# Varying a minibinder against a TfoX N-terminal domain

The target was a bacterial TfoX N-terminal domain-containing protein.

Target sequence: MTHSEILADRIRQALAHLFSVKEQKMIGGHSFMVNGKLCVGVYGSGDMLLRCDPKETDELLTRKGARWAEMNGKPMAKGWVLISSEGLTSQKDFDDWIGVALDFNRKRSQ

Starting binder sequence: DEIDADDFEEAFIKLYTNGELLSIIQKLKKVTSIEEAKRLFKELKKVMKKLKMSPAADVYKEYMMNEVFKRIKKQQ

All structures and changes in binding described here came from computation, and none was measured.

## 1. I25Y+E62L

Binder I25 rested against target I27, while binder E62 only grazed target N72. With both mutated, predicted binding was far weaker than for the starting design, the initial baseline. Y25 reached target M26 and hydrogen-bonded to the I27 backbone, but binder L28 lost I27, and binder K29 lost both M26 and its hydrogen bond to the target K25 backbone. The bulky ring may have displaced its neighbours, though L62 could share the blame.

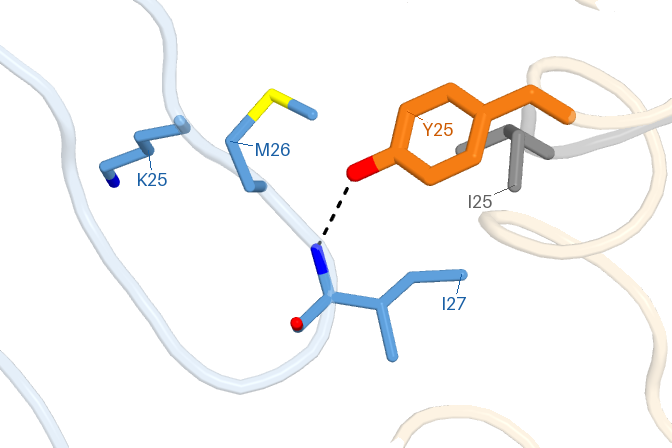
I25Y beside target K25, M26 and I27, with the old side chain gray, the new one orange and target residues blue. These views use one predicted model apiece and draw its polar contacts as dashes; the text follows the consensus of the predictions, so the two can differ.

## 2. F12H+K29E+E62G+Y63W

Binder F12 touched target M26, S31 and L38; K29 held the K25 backbone, M26 and I27; and E62 skimmed N72. Binder Y63 lay against target G28, Y43 and M71, hydrogen-bonding to the G28 backbone. The modelled interaction was essentially unchanged, so the baseline stayed. H12 gained a hydrogen bond to S31 and W63 reached M26, but the backbone bonds from positions 29 and 63 disappeared. Gains and losses may have cancelled.

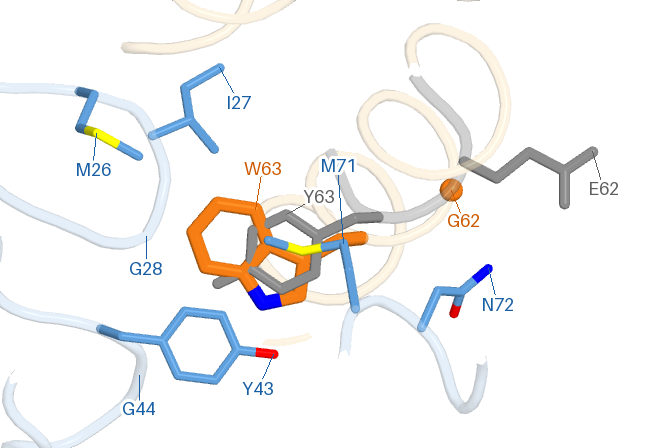
Y63W and E62G with target M26, G28, Y43, M71 and N72.

## 3. Y63F

This mutation removed only the hydroxyl of binder Y63, the residue hydrogen-bonded to the target G28 backbone. Predicted binding stayed about the same, and tyrosine was retained. F63 lost that bond and the Y43 contact but still covered target G28 and M71, suggesting that the ring mattered more than its hydroxyl.

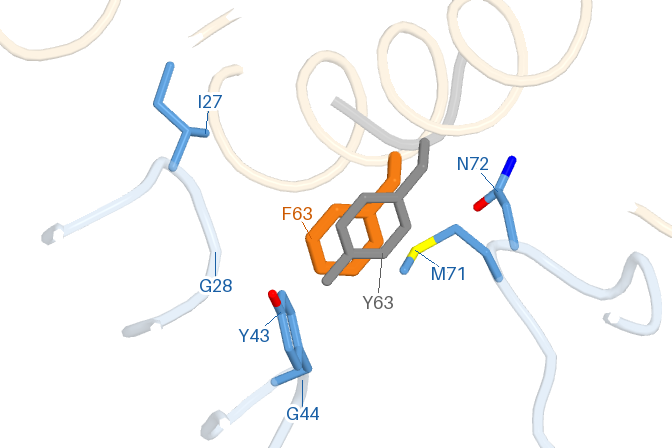
Y63F near target G28, Y43 and M71.

## 4. D6Y

Binder D6, in the first helix, formed a salt bridge with target R51. Replacing it with tyrosine was expected to hurt. The ring merely brushed target R51, P54, F104 and R108, so a charge pair had apparently been traded for very little packing.

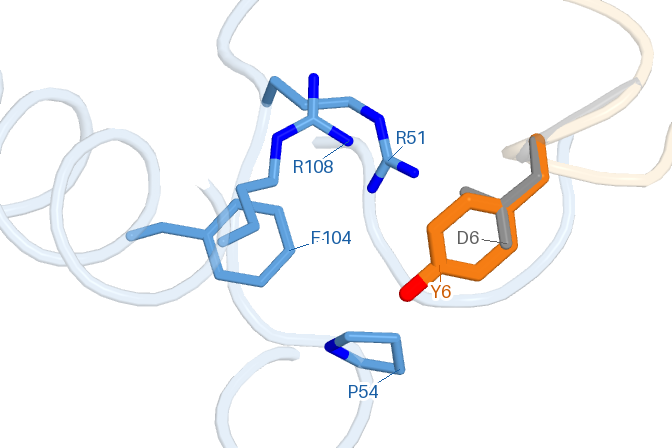
D6Y with target R51, P54, F104 and R108.

## 5. A5I+D6S+E62D+E67K

Binder A5 sat against target W80, D6 paired with R51, E62 lay at the edge of N72, and E67 touched G28. The modelled interaction became much weaker. I5 spread onto target R51 and G79 and K67 stayed on G28, but S6 found no stable partner. Losing the salt bridge probably contributed, as with D6Y, although the mutations could not be separated.

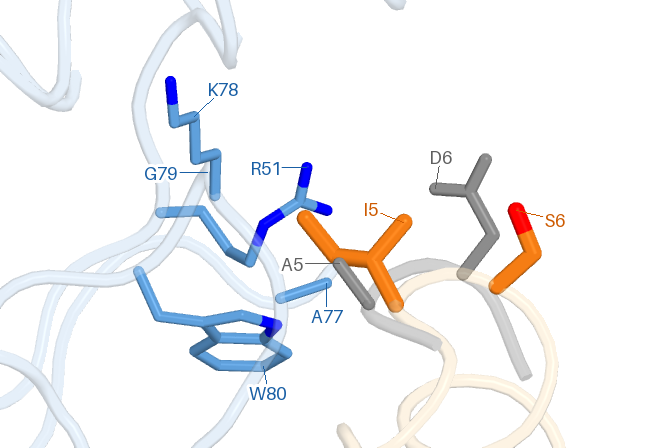
A5I and D6S by target R51, G79 and W80.

## 6. I3T+E9K+Y16W+E62P

Binder I3 lay along target K74 and M76, with backbone hydrogen bonds to P75 and A77. Binder E9 bridged target R51 and R108 and bonded to the L38 backbone, Y16 covered Q24 and M26, and E62 hardly met N72. Predicted binding was far weaker, and the variant could not be placed reliably on the target. With no contacts to interpret, I could only suspect repulsion between K9 and the arginines, or proline disrupting the binder's fourth helix.

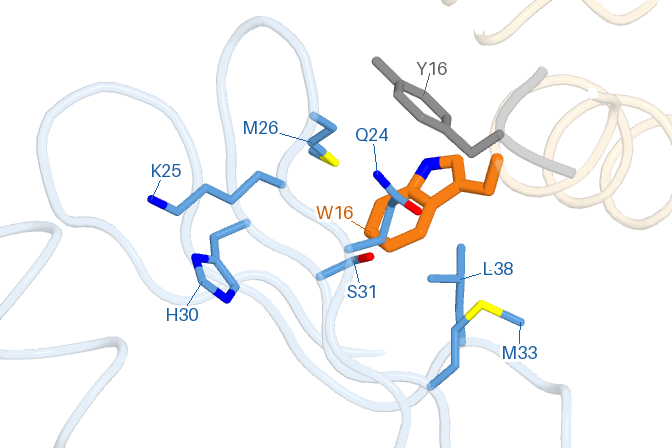
Y16W, with the variant laid onto the earlier design's pose, near target Q24, M26, S31 and M33.

## 7. E2Y+E67V

Binder E2, in the N-terminal loop, touched target A77, and E67, in the fourth helix, touched G28. The pair strengthened the modelled interaction and became the new baseline. Y2 extended across target W68, P75, M76 and A77, while V67 added I27 and binder Y63 picked up N72. Both mutations replaced a charge with a more hydrophobic group beside nonpolar target residues, so either could have supplied the gain.

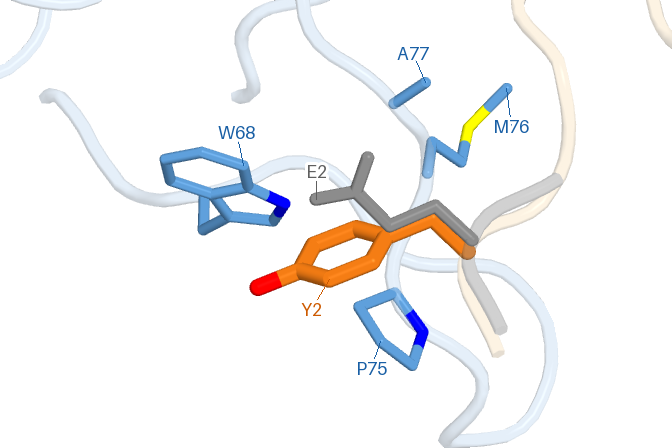
E2Y against target W68, P75, M76 and A77.

## 8. V59T

Binder V59 leaned on target M71 and K74. Threonine made no appreciable difference to predicted binding and was not adopted. It kept both contacts, presumably because it shares valine's size and branching, and its hydroxyl seemed to be tolerated.

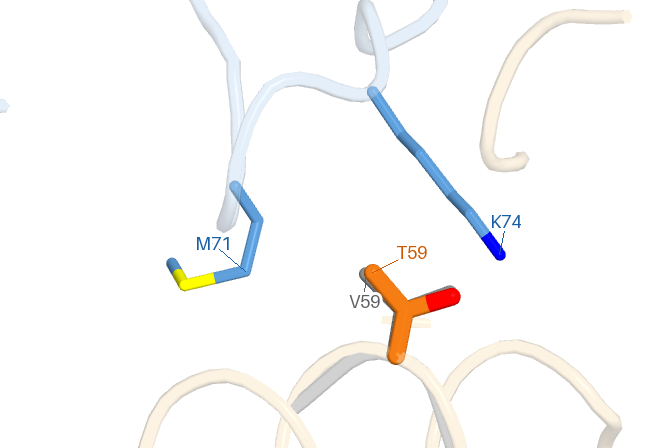
V59T next to target M71 and K74.

## 9. E9D

Binder E9 paired with target R51 and R108, lay against L38 and hydrogen-bonded to its backbone. Shortening it by one methylene weakened predicted binding. D9 kept the salt bridges and touched target W80, but no longer reached L38, and binder A5 lost a backbone hydrogen bond to W80. Charge alone seemed insufficient: the site apparently needed glutamate's length as well.

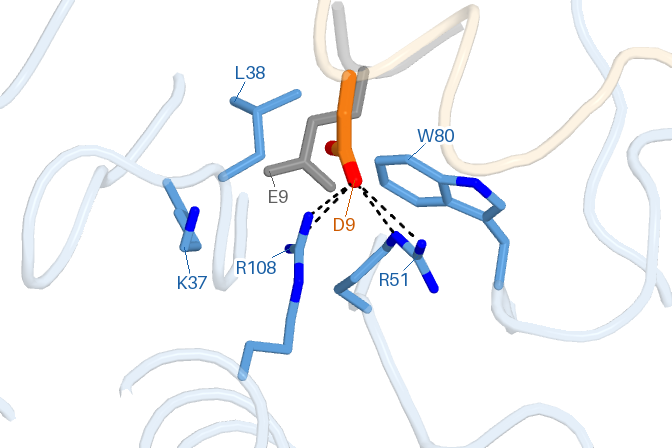
E9D among target L38, R51, W80 and R108.

## 10. D4P+E10K+E62G+N66K

These binder residues were peripheral: D4 grazed target A77, E10 had no consistent partner, E62 brushed N72, and N66 hydrogen-bonded to N72. Together the mutations were expected to help, and all were carried into the baseline. Their contacts stayed as before, with K66 still bonding to N72, and so did not explain the gain. Proline may have stiffened the loop before the first helix, or the binder's less negative charge may have mattered.

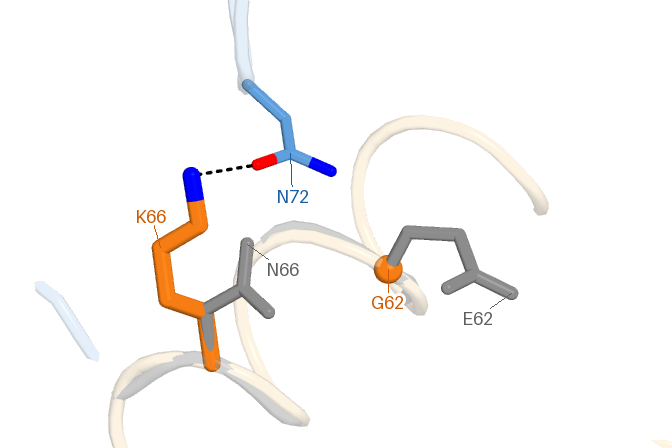
N66K and E62G beside target N72.

## 11. A5S+E9D+Y16H+Y60Q

Binder A5 made its backbone bond to target W80, and E9 held L38, R51 and R108. Binder Y16 touched target Q24 and M26, Y60 touched M26 and M71, and both tyrosines hydrogen-bonded to the I27 backbone. Predicted binding weakened sharply. S5 gained hydrogen bonds to target A77 and K78, but D9 again let go of L38, and neither H16 nor Q60 bonded to I27. Those losses plausibly compounded the known cost of E9D.

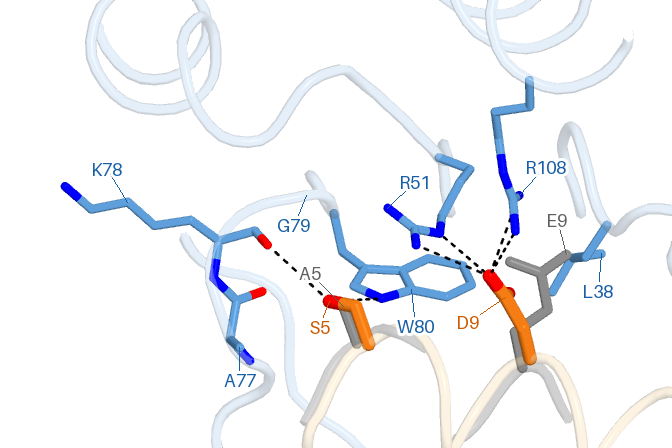
E9D and A5S with target L38, R51, A77, K78, W80 and R108.

## 12. E9M+Y60R

Binder E9 engaged target L38 and the arginines, while Y60 contacted M26, M71 and the I27 backbone. This variant had a much weaker modelled interaction. R60 preserved the I27 bond but left M26. M9 fitted against target L38, R51 and W80 without salt bridges or a hydrogen bond, and binder D6 also lost R51. Leaving the arginines without acidic partners was the likeliest cause.

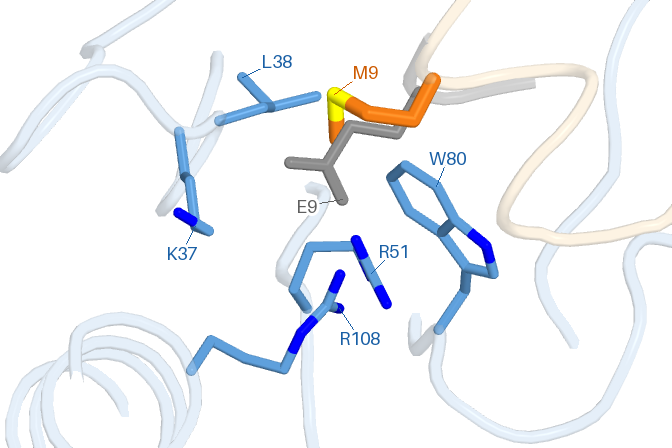
E9M near target L38, R51, W80 and R108.

## 13. I3V+E9L+K29L+G62K

Binder I3 ran along target K74, P75 and M76; E9 held L38, R51 and R108; K29 touched I27 and bonded to the K25 backbone; and G62 skirted N72. The combination was expected to hurt. V3 kept its backbone bonds, but L29 lost the bond to K25. Like methionine, L9 offered only packing, and the D6 salt bridge vanished again, as did the contacts of binder F12 with L38 and I13 with M33. E9 may therefore have helped seat the whole first helix.

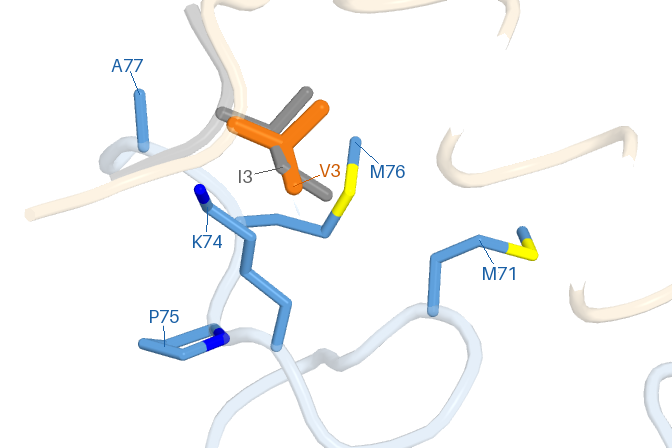
I3V along target K74, P75, M76 and A77.

## 14. Y2L+Y60Q

Binder Y2 covered target W68, P75, M76 and A77, and Y60 contacted M26, M71 and the I27 backbone. Predicted binding hardly moved, leaving the baseline in place. L2 gave up W68, and Q60 retained only M71. Neither tyrosine appeared essential, which suggested that Y60Q was not the main problem in variant 11.

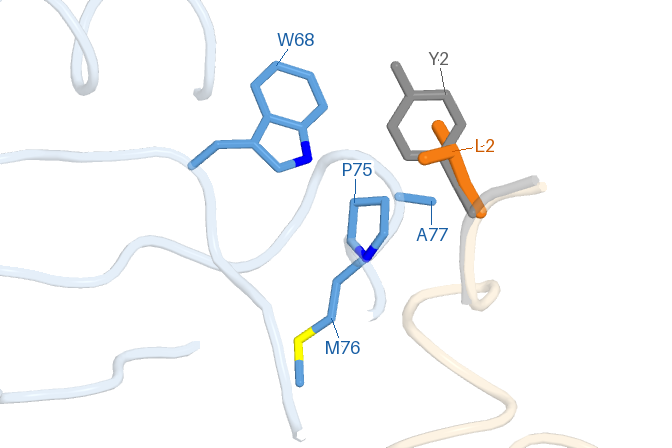
Y2L beside target W68, P75, M76 and A77.

## 15. Y2K+V59T

Binder Y2 lay across target W68 and the P75–A77 stretch, while V59 met M71 and K74. The modelled interaction was about as strong with both mutations as without, and neither was kept. K2 and T59 preserved those contacts. Lysine's long aliphatic stem could probably substitute for the ring, another sign that position 2 did not require an aromatic.

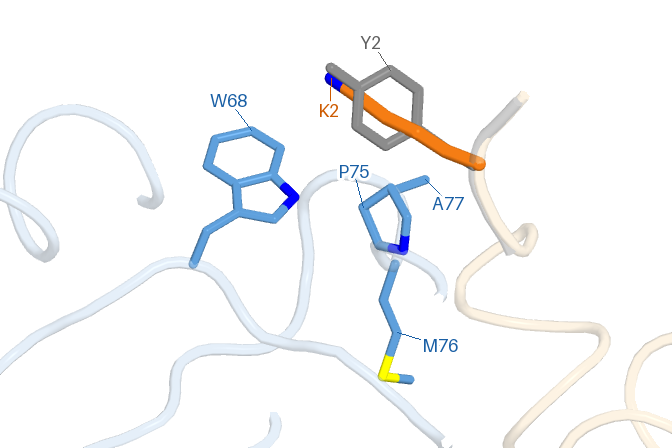
Y2K with target W68, P75, M76 and A77.

## 16. A5E+G62A

Binder A5 hydrogen-bonded through the backbone to target W80, and G62 made only glancing contact with N72. Predicted binding came out weaker. E5 pressed against target R51 and W80 but formed no salt bridge and lost the backbone bond, while A62 remained peripheral. A larger residue at position 5 may have kept the helix from settling close to W80.

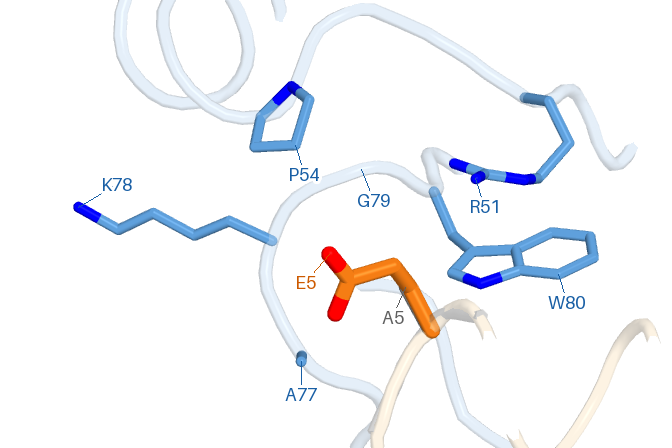
A5E near target R51, A77, G79 and W80.

## 17. A5I+K66S

Binder A5 and K66 made hydrogen bonds to target W80 and N72, respectively. Mutating both weakened the modelled interaction. I5 touched target R51, A77, K78 and W80, yet both hydrogen bonds were gone, along with the salt bridge from binder D6 to R51. Crowding at position 5 again seemed plausible, although the shorter S66 could also have contributed.

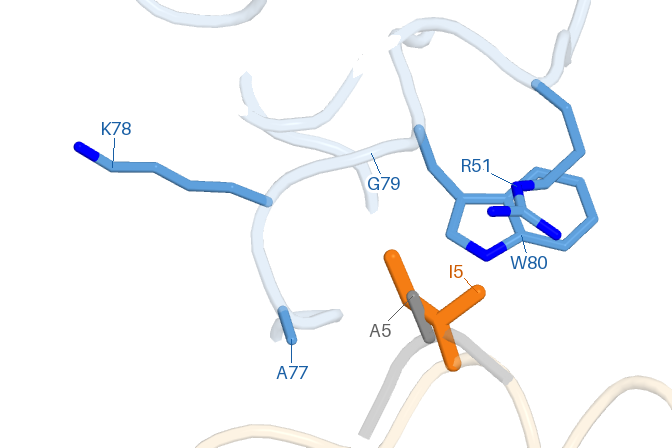
A5I among target R51, A77, K78 and W80.

## 18. I3M+F12Q

Binder I3 contacted target K74, P75 and M76 and paired with the P75 and A77 backbone, while F12 sat on M26, S31 and L38. The variant was expected neither to help nor to hurt, and was not retained. M3 kept the backbone pairing and M76, and Q12 still touched M26 and L38. Position 3 seemed to act largely through its main chain, and position 12 seemed not to need a ring.

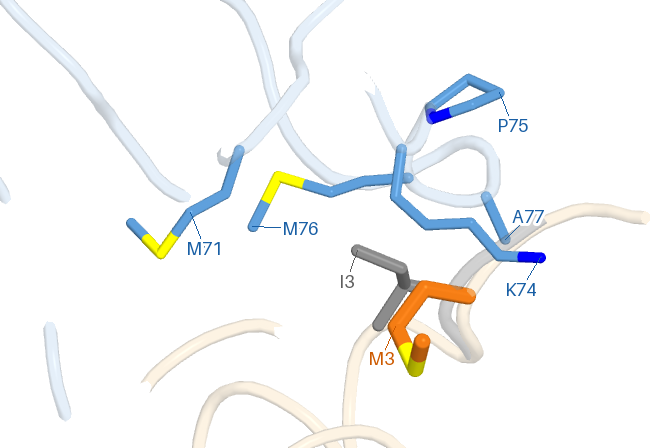
I3M by target K74, P75, M76 and A77.

## 19. F12V

Binder F12, in the first helix, occupied the surface formed by target M26, S31 and L38. With valine alone substituted, predicted binding was stronger, and the mutation was kept. V12 gave up S31 but held M26 and L38, and binder I13 now reached L38 too, although binder Y63 lost a hydrogen bond to the target G44 backbone. A compact hydrophobic side chain may have let the helix sit more snugly on the target's strands.

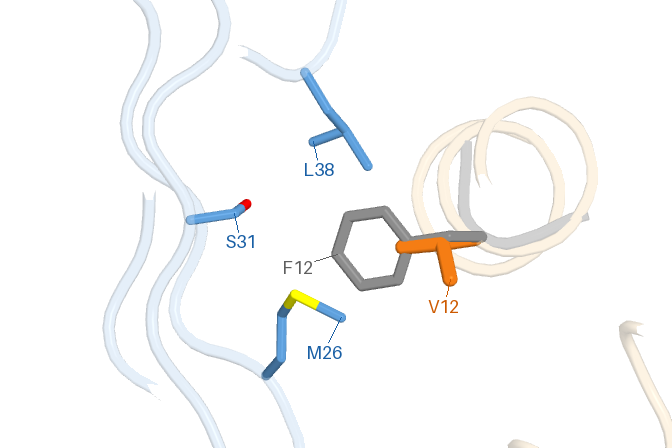
F12V against target M26, S31 and L38.

## The final design and what the predictions favored

The best design was variant 19, carrying E2Y+D4P+E10K+F12V+E62G+N66K+E67V. Its modelled interaction was far stronger than that of the starting design, and its interface was predicted with confidence.

Final binder sequence: DYIPADDFEKAVIKLYTNGELLSIIQKLKKVTSIEEAKRLFKELKKVMKKLKMSPAADVYKGYMMKVVFKRIKKQQ

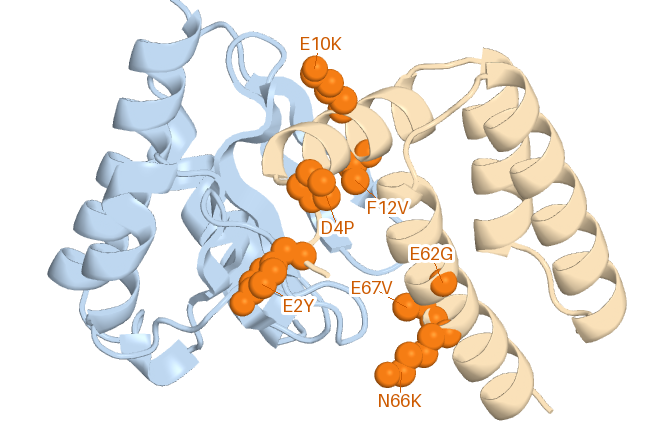
The whole final complex, with the target pale blue, the binder pale orange and side chains that differ from the start shown as orange spheres.

Above all, the predictions favored acidic partners for target R51 and R108. Glutamate at binder position 9 reached both arginines and the L38 backbone, while aspartate at position 6 supported R51. Every variant that altered either position had weaker predicted binding. Next to target W80, alanine at position 5 fared best, though its replacements always came with other mutations.

Around this polar anchor, the predictions favored well-fitted hydrophobic packing. Valine suited binder position 12 over target M26 and L38, flanked by I13 and Y16. Binder I25, M64, V67 and V68 gathered around target I27, and an aromatic at position 63 covered G28 and M71. Binder F8, never varied, lay on target M71, M76 and W80. The backbone of binder residue 3 paired with target P75 and A77, while positions 2, 3, 59 and 60 accepted some variety in their side chains.

The changes to avoid, on these predictions, were shortening, neutralizing or reversing E9, removing the charge of D6, and probably adding bulk at positions 5 or 25. Extra contacts generally did not pay when they came at the expense of existing salt bridges and backbone hydrogen bonds.